Scientist: The target is an ImmA/IrrE family metallo-endopeptidase from Pseudomonadota: MTTTAPTIRYDIFIAGDLARAKQTCRSFCFGIGFCVTVEPVTYIYTGAEEEGVRVGIINYPRFPADKETLHRRARELAHQLLHDLFQHSYSIVGPDETEWFSRRPA

The starting minibinder is: RKEIEALSDDEALELAREAGLKVNKDDNGNIEIKLPDGTVVYKVKMNPKSSFSRSDFIERLKLILKQIL

A model of the two together, with the target as the first chain:
């Protein structure tokens, strides 16, 4: 038997240490009962490169949720990653838009 | 908090040393910052042909200091 749900993806892109990112994700998922993926990512740009992670959220058919709920979870996790990884910014790629957040001083 | 943001570059580096942060450049051109327990919390590989941006590095150092102090 195949179970389906509407396809919804949110990906968090943030620089930082992979092991620390996994620990933040572990604590977050334990706290709310959730599942995410964590992939190492190398960010390559003008003048430098930096290691980080891609944290993935999918709409699992066994535990479906709506777009608003998954987006809220992505932002909550991204802010925890921002703090725990000592990063200024993150990007979230969603089904409708890509958003960027920065806590750099004004 | 506000005091850390007002530090000069040299003052921030000295505070980082006093706080036990380890700032290293390795053989591959990586610049990294470690917490006292050895956890790497910043690592960037600089293009050999580019000039290092000291302001971005110092901003990250100050961010780390604000969170651990």
């Amino acid at each position: 038997m195949t179970t389906t749900a509407p396809t919804i993806r949110y990906d968090i892109f943030i620089a930082g240490d992979l092991a620390r990112a996994k620990q933040t994700c572990r604590s977050f998922c334990f706290g709310i009962g959730f599942c995410v993926t964590v992939e190492p990512v190398t960010y390559i740009y003008t003048g430098a490169e930096e290691e980080g992670v891609r944290v993935g959220i999918i709409n699992y058919p066994r535990f479906p949720a709506d777009k608003e709920t998954l987006h809220r979870r992505a932002r909550e996790l991204a802010h925890q990653l921002l703090h725990d990884l000592f990063q200024h910014s993150y990007s979230i790629v969603g089904p409708d838009e890509t958003e960027w957040f920065s806590r750099r001083p004004a | 908090r506000k005091e850390i943001e007002a530090l000069s570059d040299d003052e921030a580096l000295e505070l980082a040393r006093e706080a036990g942060l380890k700032v290293n450049k390795d053989d591959n051109g990586n610049i990294e910052i470690k917490l006292p327990d050895g956890t790497v919390v910043y690592k960037v590989k600089m293009n050999p042909k580019s000039s290092f941006s000291r302001s971005d590095f110092i901003e990250r150092l100050k961010l780390i200091l604000k969170q651990i102090l």

Where do they meet?

Colleague: The binder's third strand and following loop form backbone hydrogen bonds with target Glu49 and Gly47. Its third helix gathers around target Phe86 and forms salt bridges with target Glu50 and Arg104. All structures and outcomes here are predictions, untested by experiment. Each step alters the template, the best binder so far.

Scientist: What about glutamate in place of Tyr42, arginine in place of Ser50 and tyrosine in place of Ile64? The originals respectively graze target Glu50, hydrogen-bond to Gly47 and rest against Phe86.

Colleague: That ranks far lower, with no reliable placement on the target. Crowding near Phe86 is possible, but the three effects cannot be separated.

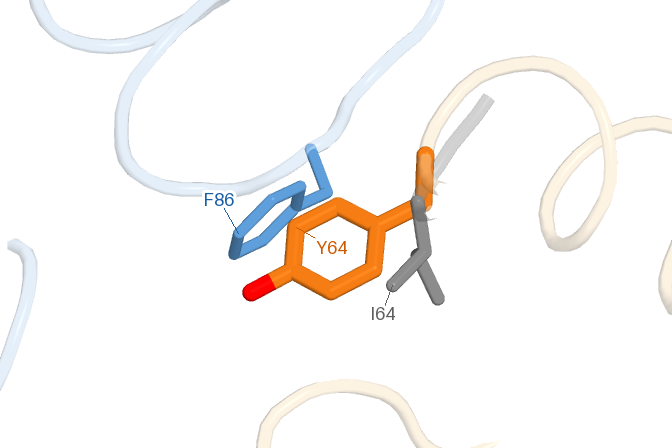
Tyrosine (orange) in place of Ile64 (gray), overlaid on the earlier pose beside target Phe86 (blue). Here and below, any dashes link polar atoms that lie close in one sampled model; the text counts only contacts that most of the models share.

Scientist: And tyrosine in place of Met46, aspartate in place of Glu59 and glutamate in place of Lys66? Strand residue Met46 brushes target Gly47 and Ala48. On the helix, Glu59 pairs with target Arg104, while Lys66 has no lasting partner.

Colleague: The modelled interaction gets stronger, and this becomes the template. Tyr46 lies against target Ala48, and Asp59 trades the salt bridge for a backbone hydrogen bond to target His88. The ring's broader surface may help.

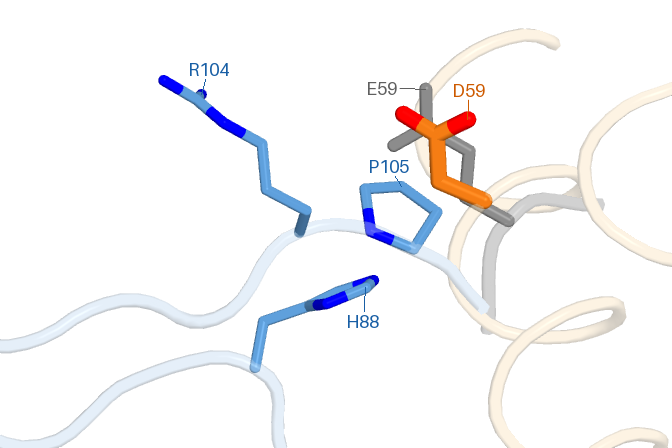
Aspartate in place of Glu59, near target His88, Arg104 and Pro105.

Scientist: What of lysine in place of Glu5, off the interface, with asparagine in place of Asp59, which bonds to target His88?

Colleague: The ranking hardly moves, so the template stays. Asn59 only skims target His88 and Arg104, suggesting that bond matters little.

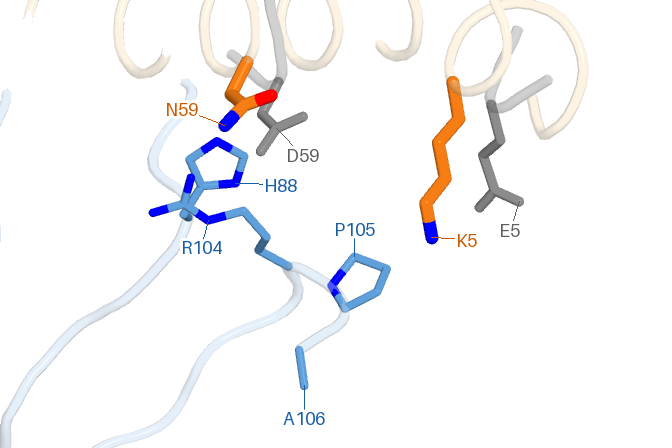
Asparagine in place of Asp59 and lysine in place of Glu5, with target His88 and Arg104.

Scientist: Suppose phenylalanine goes in place of both Tyr42, now without a steady contact, and Ile64, against target Phe86?

Colleague: Predicted binding weakens sharply, and no dependable complex emerges. Both variants with a ring at 64 fare badly, which casts suspicion there.

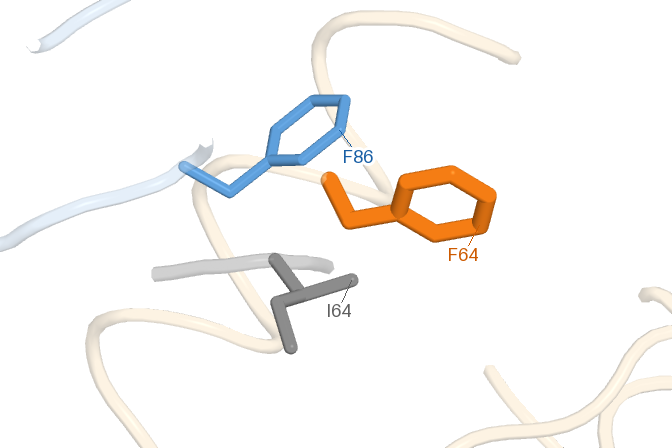
Phenylalanine in place of Ile64, beside target Phe86.

Scientist: How about aspartate in place of loop residue Asn28 and lysine in place of Glu66? Neither original engages the target.

Colleague: It ranks about level and is not kept. The new residues make no lasting contact either, so charge at 66 seems unimportant.

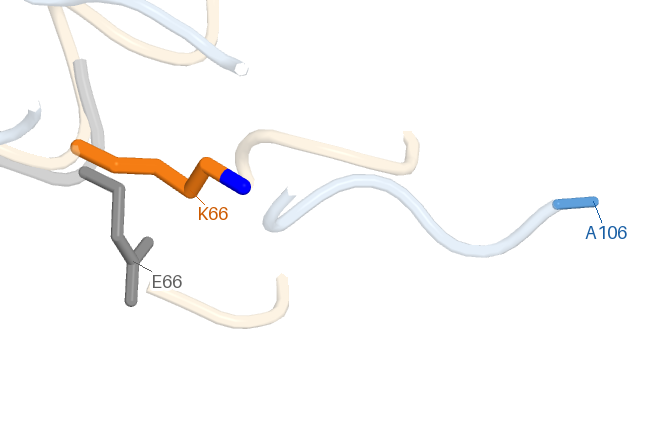
Lysine in place of Glu66, with target Ala106.

Scientist: Take asparagine in place of Asp59, tyrosine in place of Leu63 and valine in place of Ile68. Asp59 bonds to target His88, Leu63 nestles among target Phe86, Gln87, His88 and Arg103, and Ile68 meets Phe86.

Colleague: This step ranks lower. Asn59 bonds to target Arg104, Tyr63 adds a bond to the target's Gln87 backbone, and Val68 still reaches Phe86. However, binder Gln67 loses target His83 and Arg103, perhaps displaced by the tyrosine.

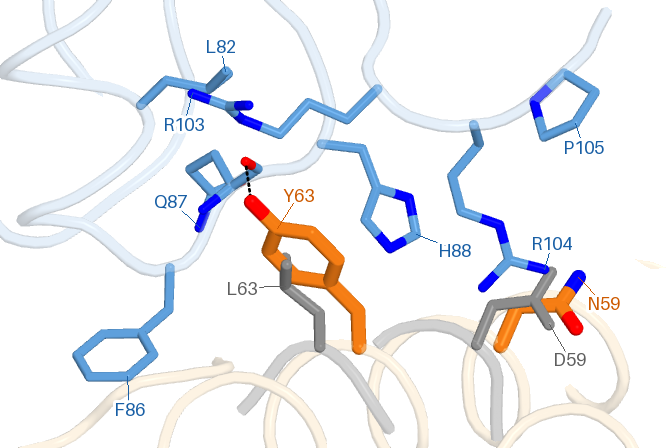
Tyrosine in place of Leu63 and asparagine in place of Asp59, near target Phe86, Gln87, His88 and Arg104.

Scientist: And alanine in place of Tyr46, which covers target Ala48?

Colleague: That is predicted to weaken binding. Alanine scarcely reaches target Gly47 and Ala48, supporting the idea that the ring supplies useful packing.

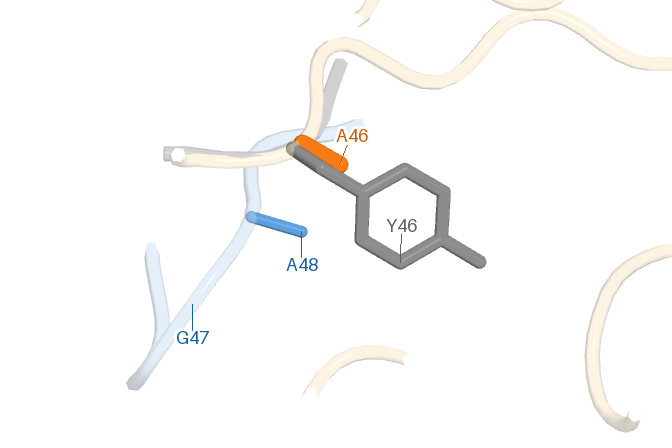
Alanine in place of Tyr46, beside target Gly47 and Ala48.

Scientist: What does serine do in place of Thr39, a loop residue leaning on target Arg20?

Colleague: It ranks higher and is carried forward. Serine only brushes Arg20, while binder Val41 regains contact with it. Removing a methyl group may let the neighbouring strand settle closer.

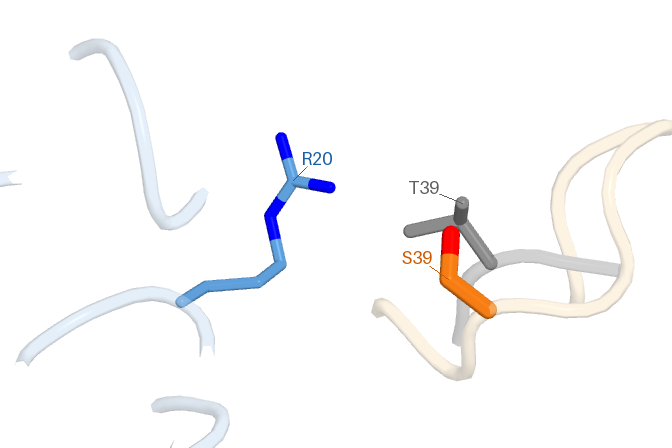
Serine in place of Thr39, beside target Arg20.

Scientist: What if the only replacement is phenylalanine in place of Ile64, against target Phe86?

Colleague: The design ranks far lower and has no trustworthy bound arrangement. This replacement alone is enough, probably because the space cannot hold a ring.

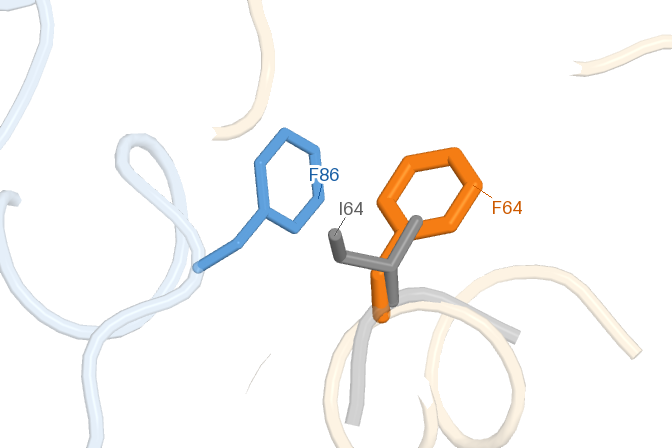
Phenylalanine in place of Ile64, next to target Phe86.

Scientist: Consider leucine in place of Phe57 and lysine in place of Arg60. Phe57 has no steady target partner, while Arg60 forms a salt bridge with target Glu50 and bonds to Gln87.

Colleague: The modelled interaction strengthens, and both enter the template. Lys60 bonds to the target's Phe86 backbone, binder Ser50 recovers its bond to target Gly47, and Leu57 stays off the interface. Lysine's compact charged tip may suit a backbone carbonyl, though leucine could contribute through the binder's fold.

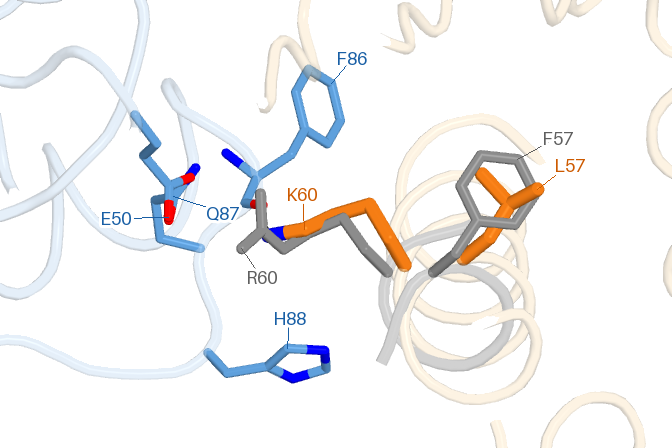
Lysine in place of Arg60 and leucine in place of Phe57, with target Glu50, Phe86 and Gln87.

Scientist: And asparagine in place of Leu63, amid target Phe86, Gln87, His88 and Arg103?

Colleague: The ranking drops steeply. Asn63 exchanges that packing for a bond to target Arg104. Binder Lys60 and Ile68 lose Phe86, while binder Tyr42 picks it up. Without its hydrophobic anchor, the binder apparently shifts.

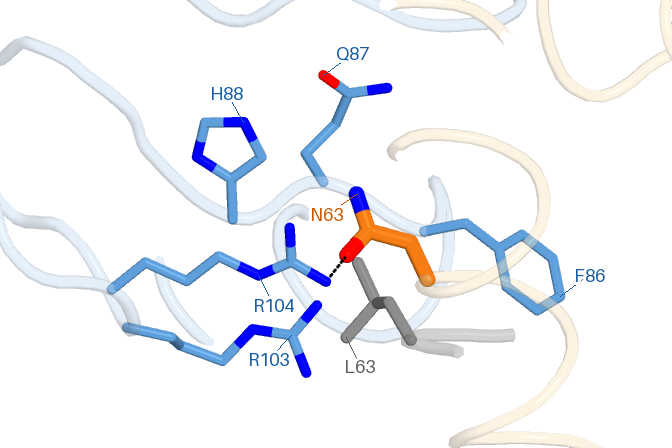
Asparagine in place of Leu63, among target Phe86, Gln87, His88, Arg103 and Arg104.

Scientist: What about valine in place of Ile31, on the second strand, away from the target?

Colleague: Predicted binding is essentially unchanged, and the template stays. Valine makes no contact either, and the fold seems to tolerate it.

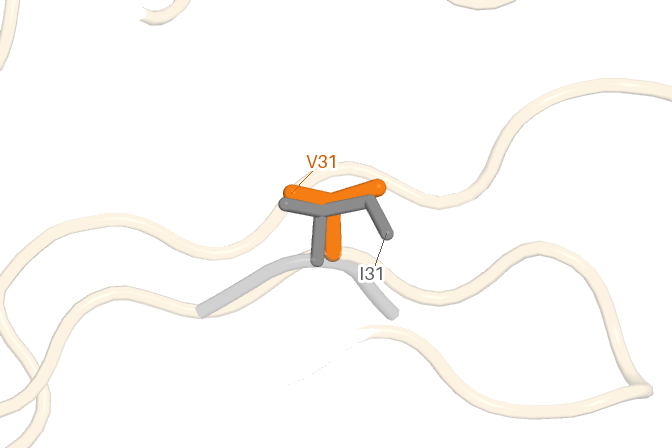
Valine in place of Ile31, with no target residue nearby.

Scientist: How about glutamine in place of Ser50 and tyrosine in place of Gln67? Ser50 bonds to target Gly47. Gln67 touches target Phe86 and bonds to Arg103 and the His83 backbone.

Colleague: The modelled interaction gets weaker. Gln50 rests on Gly47 and Tyr67 keeps the same neighbours, but the bonds to both backbone sites disappear. Packing seemingly fails to compensate.

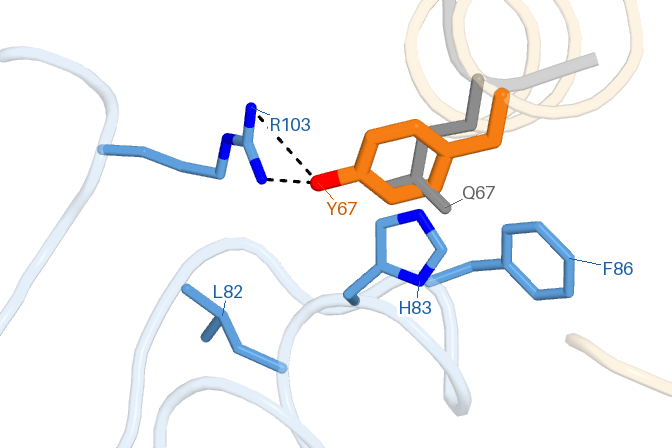
Tyrosine in place of Gln67, near target His83, Phe86 and Arg103.

Scientist: Suppose leucine goes in place of Tyr46, and tyrosine in place of both Asp59 and Lys60? The originals respectively cover target Ala48, now form a salt bridge with Arg104, and bond to Phe86.

Colleague: That ranks much lower. Leu46 hardly reaches Ala48, and both tyrosines lean on target His88. Lost strand packing and the two lost polar contacts could all contribute.

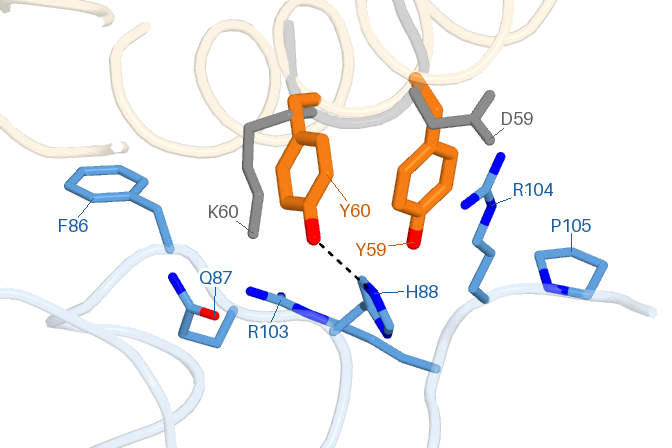
Tyrosines in place of Asp59 and Lys60, near target Phe86, His88 and Arg104.

Scientist: And threonine in place of Lys45, glutamine in place of Asn47 and tyrosine in place of Lys60? These bond to the target backbone at Glu49, Gly47 and Phe86, respectively.

Colleague: This is predicted to weaken binding greatly. The first two bonds survive, as they need no particular side chain. Tyr60 leaves Phe86 for target Gln87 and His88, making it the likeliest cause, though it is not isolated.

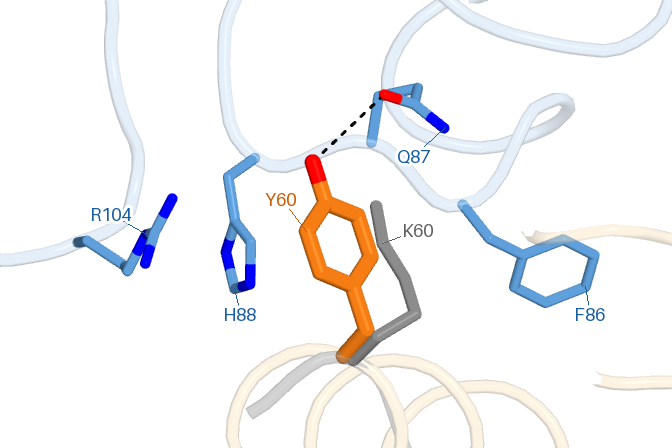
Tyrosine in place of Lys60, near target Phe86, Gln87 and His88.

Scientist: How does this template take phenylalanine in place of Ile64, still against target Phe86?

Colleague: Again it ranks far lower, with no credible placement. The replacements at 57 and 60 apparently open no extra room.

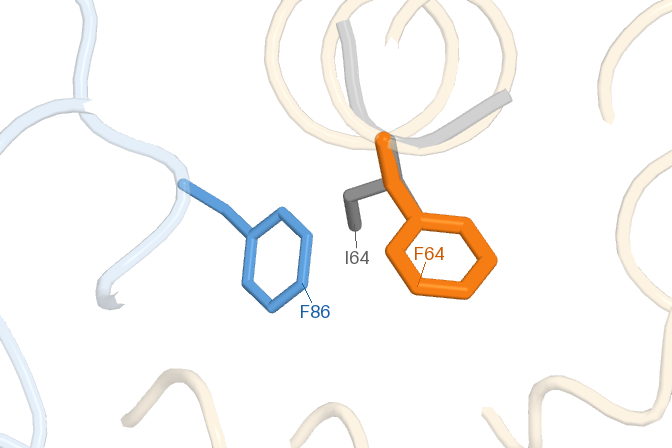
Phenylalanine in place of Ile64, with target Phe86.

Scientist: What if phenylalanine in place of Ile64 comes with isoleucine in place of Val41 and arginine in place of Gln67? All three originals touch target Phe86. Val41 also meets target Arg20, and Gln67 bonds to target His83 and Arg103.

Colleague: The modelled interaction is far weaker, and the contacts are too uncertain to read. Phe64 could explain that alone, so the other replacements cannot be judged.

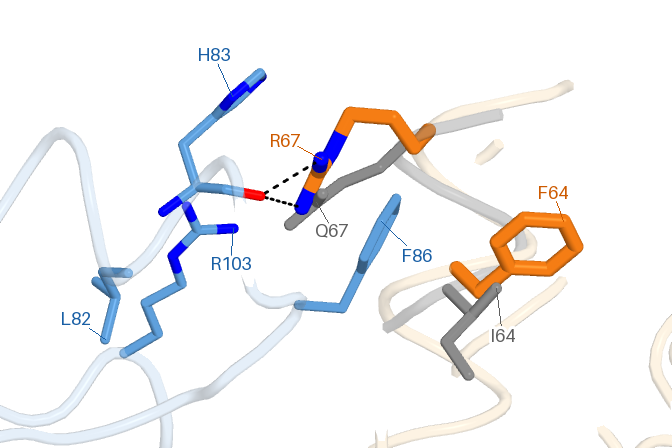
Arginine in place of Gln67 and phenylalanine in place of Ile64, near target His83, Phe86 and Arg103.

Scientist: Which design ranks highest overall?

Colleague: The template carrying Ser39, Tyr46, Leu57, Asp59, Lys60 and Glu66, which ranks far above the start: RKEIEALSDDEALELAREAGLKVNKDDNGNIEIKLPDGSVVYKVKYNPKSSFSRSDLIDKLKLILEQIL

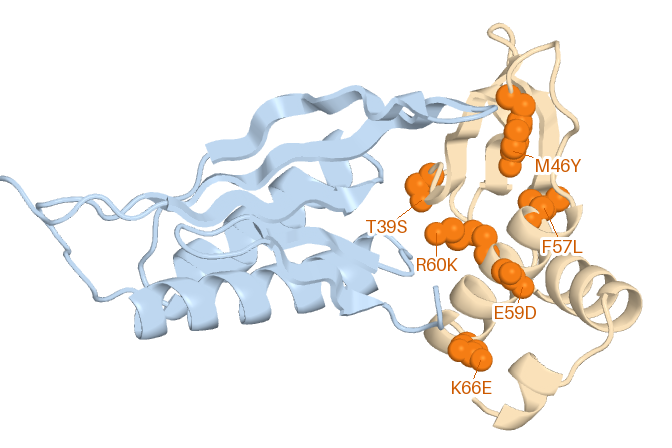
The final complex, with the target pale blue, the binder pale orange and the changed side chains as orange spheres.

Scientist: So what does this target want?

Colleague: The predictions favor aliphatic side chains around target Phe86, supplied by binder Leu35, Val41, Leu63, Ile64 and Ile68. They also favor hydrogen bonds to the target's backbone, from the binder's main chain at 45 and 47 and from Ser50, Lys60 and Gln67. A ring suits binder position 46 and a small serine suits 39, while Asp59 pairs with target Arg104 but seems less critical. Above all, avoid a ring at 64 or asparagine at 63. Tyrosine at 60, 63 or 67 also looks unfavorable, though that evidence comes only from combined replacements.